# Substitutions in a nanobody against a Streptomyces NTF2 family protein

The target is a nuclear transport factor 2 (NTF2) family protein from Streptomyces.

Target sequence: MATADRFRAAVDNRDLAALDDLFTDDIRFYSPVKFAPFEGKPLVLGLFGVLLRTFEDFRYIGEYTGAAQTSGDGASAPSAVLLFRARAGGRDIHGIDLLHFDDDGRIKEFTVMVRPQSAVQALGEAVRSGLVADGLLPASADR

Starting nanobody, numbered sequentially rather than by an antibody scheme: QVQLQESGGGLVQPGGSLRLSCAASGTFARLDLMGWYRQAPGKERELVASIIGGRYTNYAESVEGRFTISRDNVKNTLYLQMNSLKPEDTAMYYCRDKIYDSWGQGTQVTVSS

Predicted starting complex, target first:
Amino acid sequence: MATADRFRAAVDNRDLAALDDLFTDDIRFYSPVKFAPFEGKPLVLGLFGVLLRTFEDFRYIGEYTGAAQTSGDGASAPSAVLLFRARAGGRDIHGIDLLHFDDDGRIKEFTVMVRPQSAVQALGEAVRSGLVADGLLPASADR
Amino acid sequence: QVQLQESGGGLVQPGGSLRLSCAASGTFARLDLMGWYRQAPGKERELVASIIGGRYTNYAESVEGRFTISRDNVKNTLYLQMNSLKPEDTAMYYCRDKIYDSWGQGTQVTVSS
């Protein structure tokens, strides 16, 4: 089973242990709301906990595969783009997940892009509040 | 659906130990992303310890080195071992499943001399 299929199954089942197996230890997660990535598997798994409870009516609707340069070092890597639809904060979301794989087929970069702007803002606030509630972001940084 | 029930609280002298338990039940109880929180009278609820996937742990600075979070997959139970207890550890302690945002009812810990 290809890594993208296993990833979709893990998301559908809210299975963090499966995600732990699919992510590299040094995974980078690029959110749609800030340029700097979340780095490292423990933080990224915690972030997925927030995402899984924040999105409503989440489903994947398509996939493209290929190769693309990574955001980290610019090296070409096997990649997939997973198209998704969801709701968060009362807003409809159109999104994509861009995955870059390492030589073992694990996910080393995960980039999320979302439209429209009002949904990005609603999603960003919900995720920030969730990270604070989960102890992954200090309360003093809360907006 | 995840249901959580804490136990193991009580009265203990400073320097003492307690082990809190959180029994999980329900169709989807996996205990993959769990936390212990506490709330002292007149204070905000605060994260004390968390565990991700049974492997990665994180602790509030005030309890690091004294408290240990762990999980028993067979018993579907989360634990908080609390050692070297101090009066400032007095609080109601809550177990939370962060995936389903489920909370237990809490168990009282009182540390007094």
């Amino acid at each position: 089973m290809a890594t993208a299929d296993r990833f979709r199954a893990a998301v559908d089942n809210r299975d963090l242990a499966a995600l732990d197996d699919l992510f590299t230890d040094d995974i980078r997660f690029y959110s749609p709301v800030k340029f700097a990535p979340f780095e490292g598997k423990p933080l990224v798994l915690g972030l997925f906990g927030v995402l899984l409870r924040t999105f409503e009516d989440f489903r994947y609707i398509g996939e493209y595969t290929g190769a693309a340069q990574t955001s980290g070092d610019g090296a070409s890597a096997p990649s997939a783009v997973l198209l998704f639809r969801a709701r968060a904060g009362g807003r409809d979301i159109h999104g994509i997940d861009l995955l870059h794989f390492d030589d073992d087929g694990r996910i080393k970069e995960f980039t999320v892009m979302v439209r429209p702007q009002s949904a990005v803002q609603a999603l960003g606030e919900a995720v920030r509040s969730g990270l604070v509630a989960d102890g992954l972001l200090p309360a003093s940084a809360d907006r | 659906q995840v249901q959580l029930q804490e136990s193991g609280g009580g009265l203990v002298q400073p320097g003492g130990s307690l082990r809190l338990s959180c029994a999980a039940s329900g169709t989807f109880a996996r205990l993959d992303l769990m936390g212990w929180y506490r709330q002292a009278p007149g204070k905000e609820r605060e994260l004390v310890a968390s565990i991700i996937g049974g492997r990665y742990t994180n602790y509030a600075e005030s309890v690091e080195g004294r408290f240990t979070i762990s999980r028993d997959n067979v018993k579907n139970t989360l634990y908080l071992q609390m050692n070297s207890l101090k009066p400032e550890d007095t609080a109601m302690y809550y177990c939370r499943d962060k995936i389903y945002d489920s909370w237990g009812q809490g168990t009282q810990v009182t540390v007094s001399s």

All structures and effects on binding described here are computed predictions, not measurements.

## D101N

Would D101N, in the nanobody's CDR3, be worth keeping for binding purposes?

Yes, predicted binding improves. Aspartate and asparagine both only graze the target's R53, so the contacts do not explain why removing the negative charge helps. This mutant becomes the parent, the best design so far and the one on which the next substitution is made.

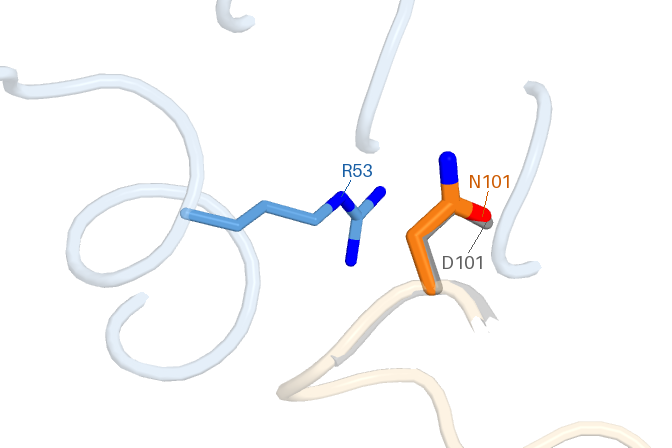
D101N beside target R53, with the old side chain in gray, the new one in orange and the target in blue. Each close-up shows one of several predicted models, with close polar atoms joined by dashes; some don't hold up in repeat predictions, and the text doesn't count them.

## K98A

Is K98A, also in CDR3, worth making?

Probably, yes: a gain in binding is predicted. The lysine lies against the target's D134 and hydrogen-bonds to its backbone. Alanine gives up those contacts but keeps the main-chain hydrogen bond to target R53, while the binder's L33 loses touch with target L16. The long side chain may cost more than it contributes, perhaps by crowding the site. K98A joins D101N in the parent.

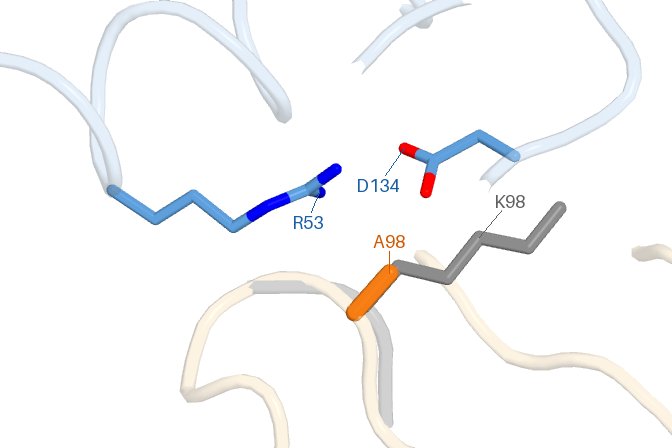
K98A with target R53 and D134.

## R55K

Does R55K, in CDR2, damage the interface?

No, predicted binding holds. Lysine preserves the arginine's salt bridge to target D20 and avoids its close approach to the like-charged target K41. The binder's Y56 also gains a hydrogen bond to D20. Either positive side chain seems adequate, and the parent keeps R55.

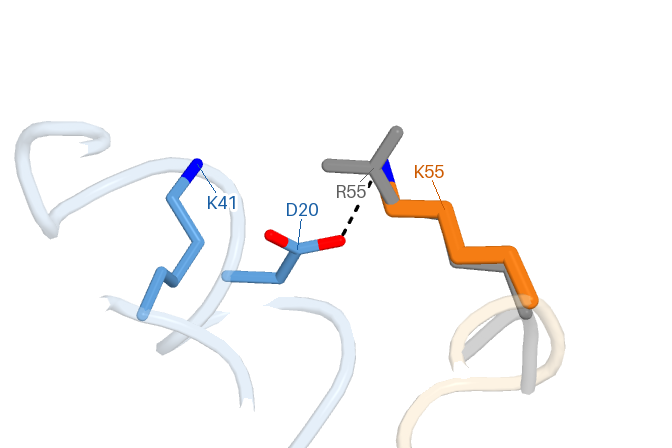
R55K with target D20 and K41.

## I52F

If I52F were adopted in CDR2, would binding benefit?

No, predicted binding declines sharply. Isoleucine rests against L45 and G46 on a target helix, whereas phenylalanine meets the target's P42 and L136. A new contact between binder I99 and target G49 does not compensate. The ring probably cannot fit where the branched side chain sits.

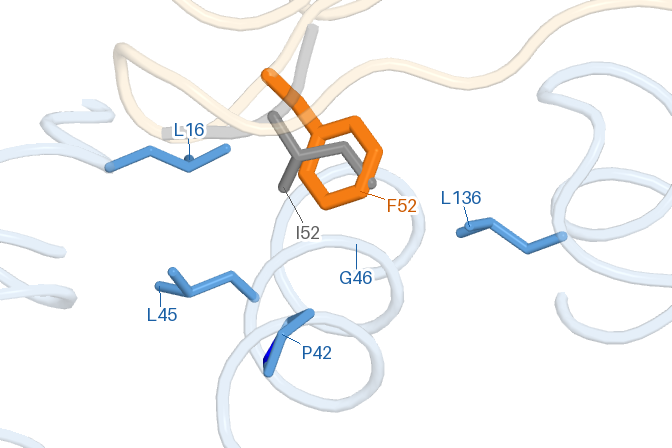
I52F with target L16, P42, L45, G46 and L136.

## I99V

What about I99V in CDR3: is it worth it?

Probably not, as binding is predicted to fall steeply. Isoleucine touches both R14 and L16 of the target. Valine stays against R14 and adds a main-chain hydrogen bond to it, but no longer reaches L16. That hydrophobic contact appears to matter far more than the added bond.

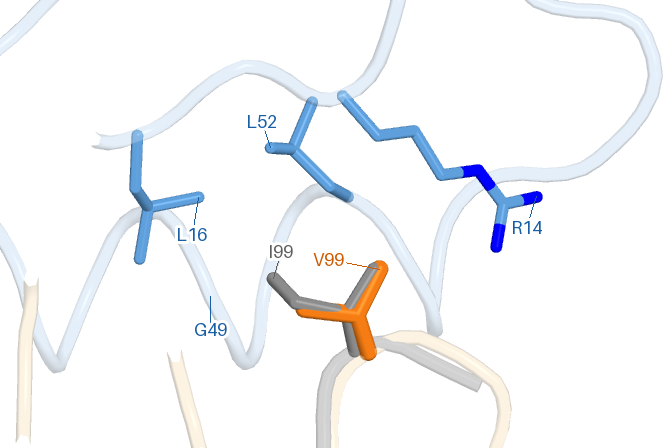
I99V with target R14, L16, G49 and L52.

## I52W

Does I52W harm the nanobody's hold on the target?

Yes, modelled binding suffers badly. Tryptophan leaves the target's L45 and G46 for its L43 and L136, and binder N58 picks up a hydrogen bond to the backbone of target G135. As with phenylalanine, a bulky ring seems to spoil the fit against the helix.

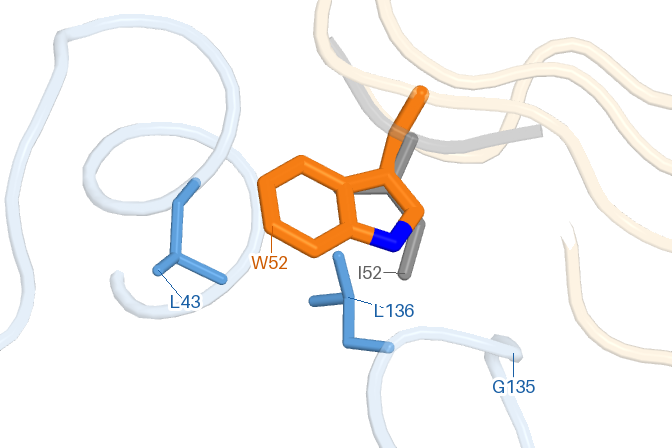
I52W with target L43, G135 and L136, the old binder laid onto the new pose.

## Y56F

Would Y56F, in CDR2, be worth keeping?

No, computed binding is much weaker. Tyrosine lies across the target's K41, P42 and L45. Phenylalanine finds no lasting contact, and the nanobody docks differently. Only the hydroxyl is removed, so it may help position the ring, although it has no evident hydrogen bond to the target in this parent.

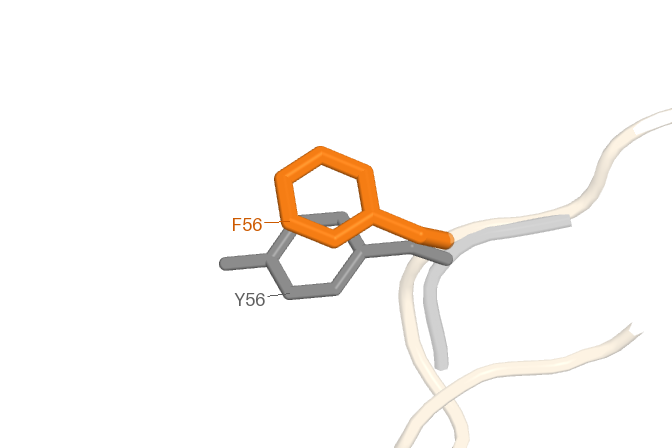
Y56F with the old binder laid onto the new pose and no target residue close enough to draw.

## R96F

Is R96F, in CDR3, a worthwhile substitution?

Probably not: a large loss of binding is predicted. Arginine forms a salt bridge with target D134, despite sitting near the positive target R53. Phenylalanine removes that repulsion but only brushes D134. The salt bridge apparently outweighs the cost of the nearby like charge.

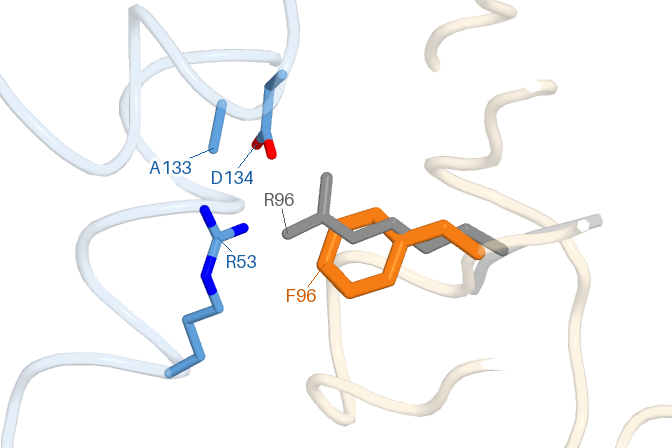
R96F with target R53, A133 and D134.

## R30H

Does R30H, in CDR1, weaken the interface?

Yes, binding is expected to suffer greatly. Arginine hydrogen-bonds to the backbone of target N13 and leans against target D15, while histidine makes no consistent contact. Being shorter and mostly uncharged, it probably lacks both the reach and the attraction to this acidic spot.

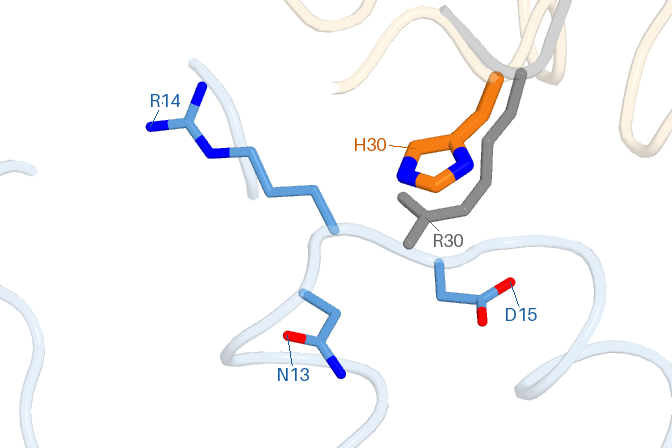
R30H with target N13, R14 and D15.

## Y56K

If the binder took on Y56K, would it be worth retaining?

No, predicted binding drops a long way. The tyrosine's contacts with target K41, P42 and L45 vanish, lysine settles on no partner, and the binding pose changes. A flexible, positive chain is plausibly a poor replacement for a ring on a largely nonpolar patch beside another lysine.

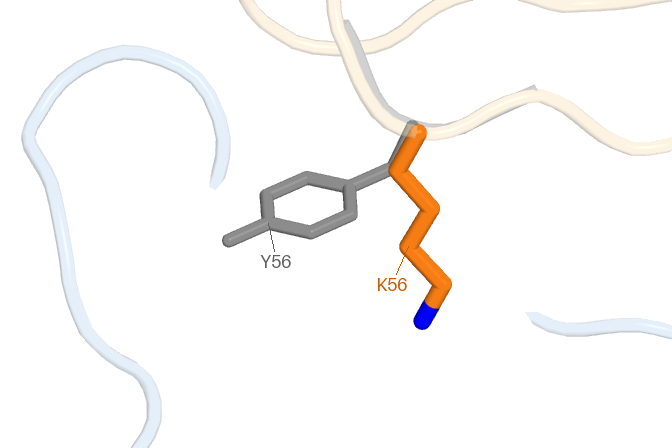
Y56K with the old binder overlaid on the new pose and no target residue near enough to show.

## Y56S

Would Y56S be worth making in the binder?

Probably not, since a steep fall in binding is predicted. Serine keeps none of the contacts with target K41, P42 and L45, and the nanobody again sits differently. Neither a small hydroxyl-bearing residue nor a bare ring replaces tyrosine, which suggests that ring and hydroxyl are needed together.

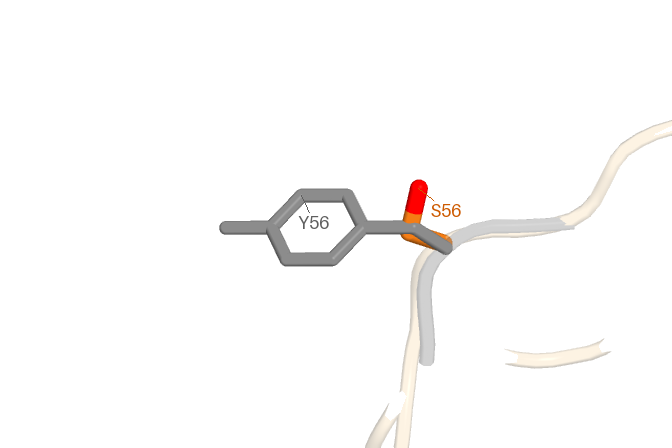
Y56S with the old binder placed on the new pose and no target residue within drawing range.

## I52M

Does I52M in the nanobody hurt binding?

Yes, the predicted loss is large. Methionine touches target L43 in place of L45 and G46. It is hydrophobic and close to isoleucine in size, so bulk alone cannot explain the results at this position. Every replacement tried loses the same helix contacts, pointing to a need for isoleucine's compact, branched shape.

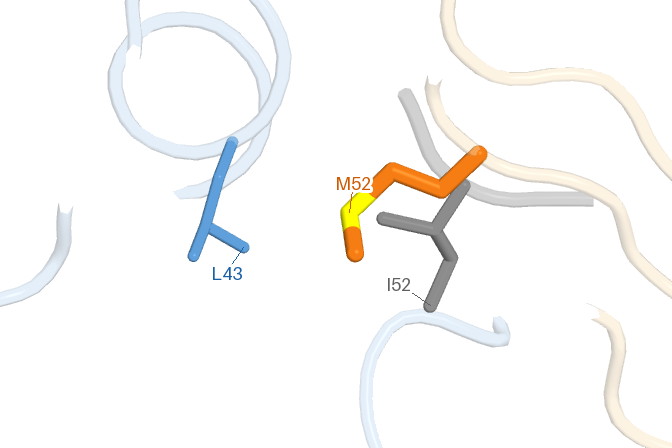
I52M with target L43, the old binder laid onto the new pose.

## A98Y

Would A98Y, in CDR3, earn a place in the design?

No, modelled binding declines heavily. Tyrosine keeps the main-chain hydrogen bond to target R53, and restores both the contact with target D134 and that of binder L33 with target L16. These were also present with lysine. Alanine outperforms both larger residues, so this position seems to favor a small side chain over extra contact.

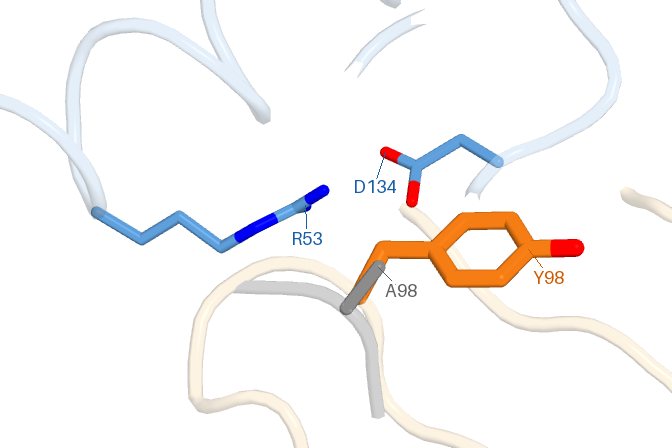
A98Y with target R53 and D134.

## L33S

Is L33S, in CDR1, worth it?

Not for binding, where little change is expected. Leucine rests on target G49, whereas serine only skims target L16. The binder's I99 now meets G49, which may make up for the loss. The parent keeps L33.

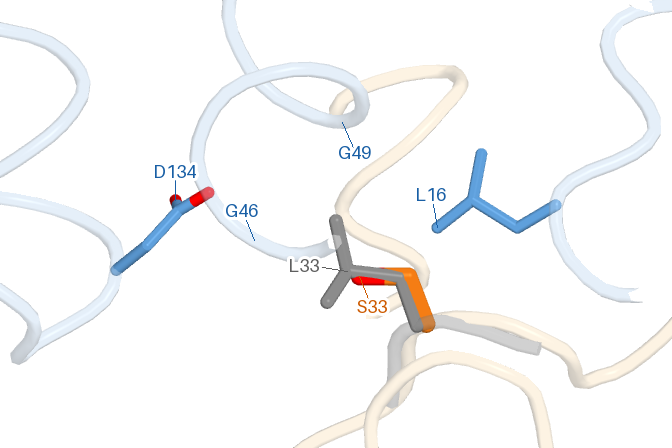
L33S with target L16, G46, G49 and D134.

## G53V

Does G53V, in CDR2, damage the interface?

No, it is predicted to benefit binding. Glycine hardly reaches the target's L16 and D20, while valine nestles against L16, A17 and D20. Hydrogen bonds also appear from binder Y56 to target D20 and from binder N58 to the backbone of target G135. Valine probably fills a gap beside the helix and may steady the loop. G53V is carried forward with D101N + K98A.

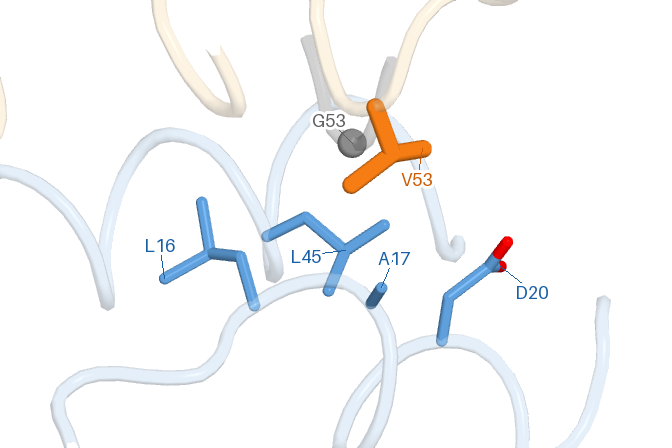
G53V with target L16, A17, D20 and L45.

## D32N

If D32N were adopted in CDR1, would it be worth keeping?

Not especially, as predicted binding barely changes. Asparagine removes a negative charge close to target D15 and stays against target L16, but loses the aspartate's hydrogen bond to the L16 backbone. The relief and the loss may cancel, and D32 stays in the parent.

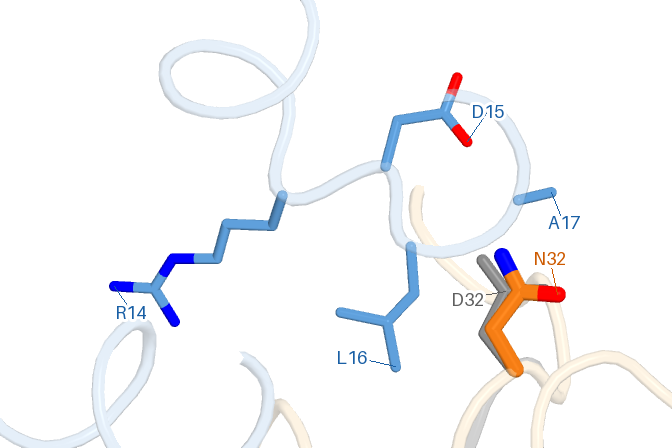
D32N with target R14, D15, L16 and A17.

## V53M

How about V53M for the binder: is it worthwhile?

Probably not, because binding is predicted to fall. Methionine keeps valine's contacts with target L16 and A17, but not D20. Binder Y56 loses its hydrogen bond to D20 and its contact with target L45, and binder D32 loses its bond to the L16 backbone. New hydrogen bonds from binder R30 and I99 to target R14 do not make up the difference. The longer chain seems to displace its neighbors, and the parent retains valine.

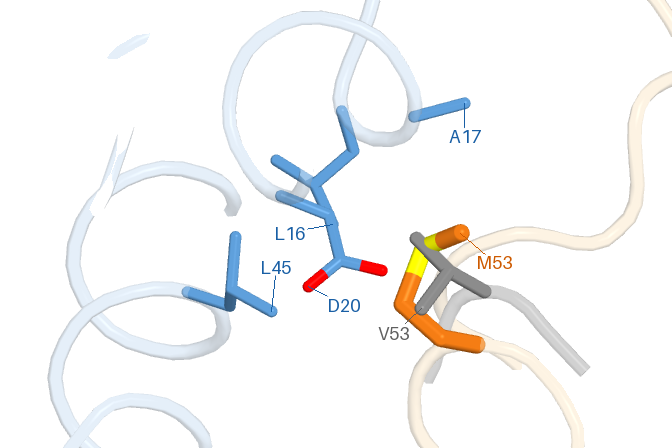
V53M with target L16, A17, D20 and L45.

## N58R

Does N58R, in CDR2, impair the interface?

No, binding is expected to stay about level. Arginine keeps the asparagine's hydrogen bond to the backbone of target G135 and adds contact with target L136. The cost of ordering a long side chain may offset that addition. The parent is unchanged.

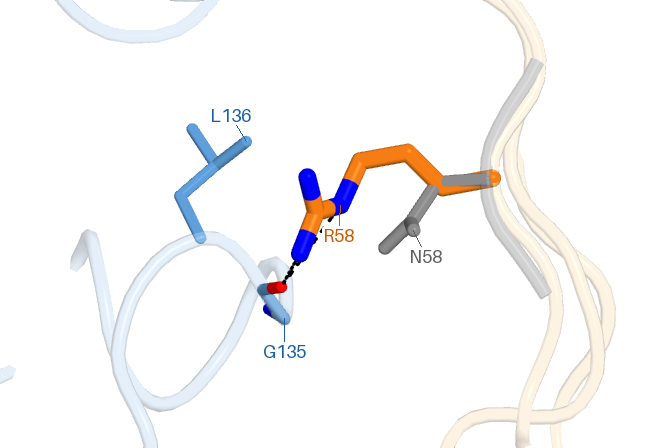
N58R with target G135 and L136.

## D101N + K98A + G53V

The best design overall carries D101N + K98A + G53V. It is predicted to bind far better than the starting nanobody, and its interface is modelled with confidence.

Final sequence: QVQLQESGGGLVQPGGSLRLSCAASGTFARLDLMGWYRQAPGKERELVASIIVGRYTNYAESVEGRFTISRDNVKNTLYLQMNSLKPEDTAMYYCRDAIYNSWGQGTQVTVSS

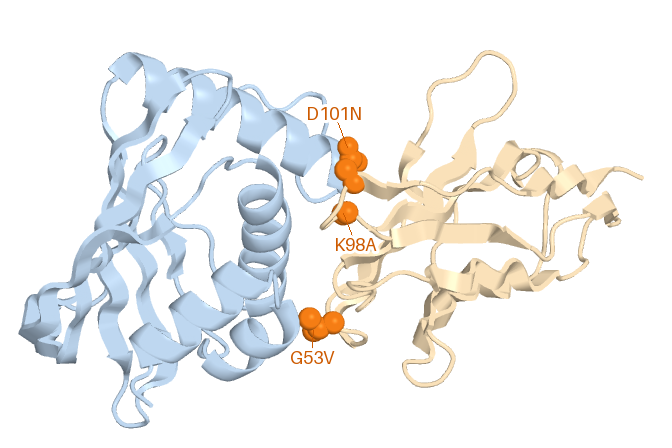
The whole final complex, with the target in pale blue, the binder in pale orange and the side chains that differ from the start as orange spheres.

Against this target, the predictions favor closely fitting branched hydrophobic residues: the binder's I52 on target L45, its V53 on target L16, A17 and D20, and its I99 on target R14 and L16. They also favor tyrosine at binder position 56, with the ring against target P42 and L45 and a hydrogen bond to D20. Arginine suits binder position 30, beside target N13 and D15, and position 96, where it pairs with target D134. In CDR3, small alanine is preferred at 98 and neutral asparagine at 101.

The binder has some latitude at position 55, where arginine or lysine can pair with target D20, and it tolerates D32N, L33S and N58R individually. The predictions argue against rings or methionine at 52, methionine at 53, large side chains at 98, a shorter one at 99, and giving up R30, Y56 or R96.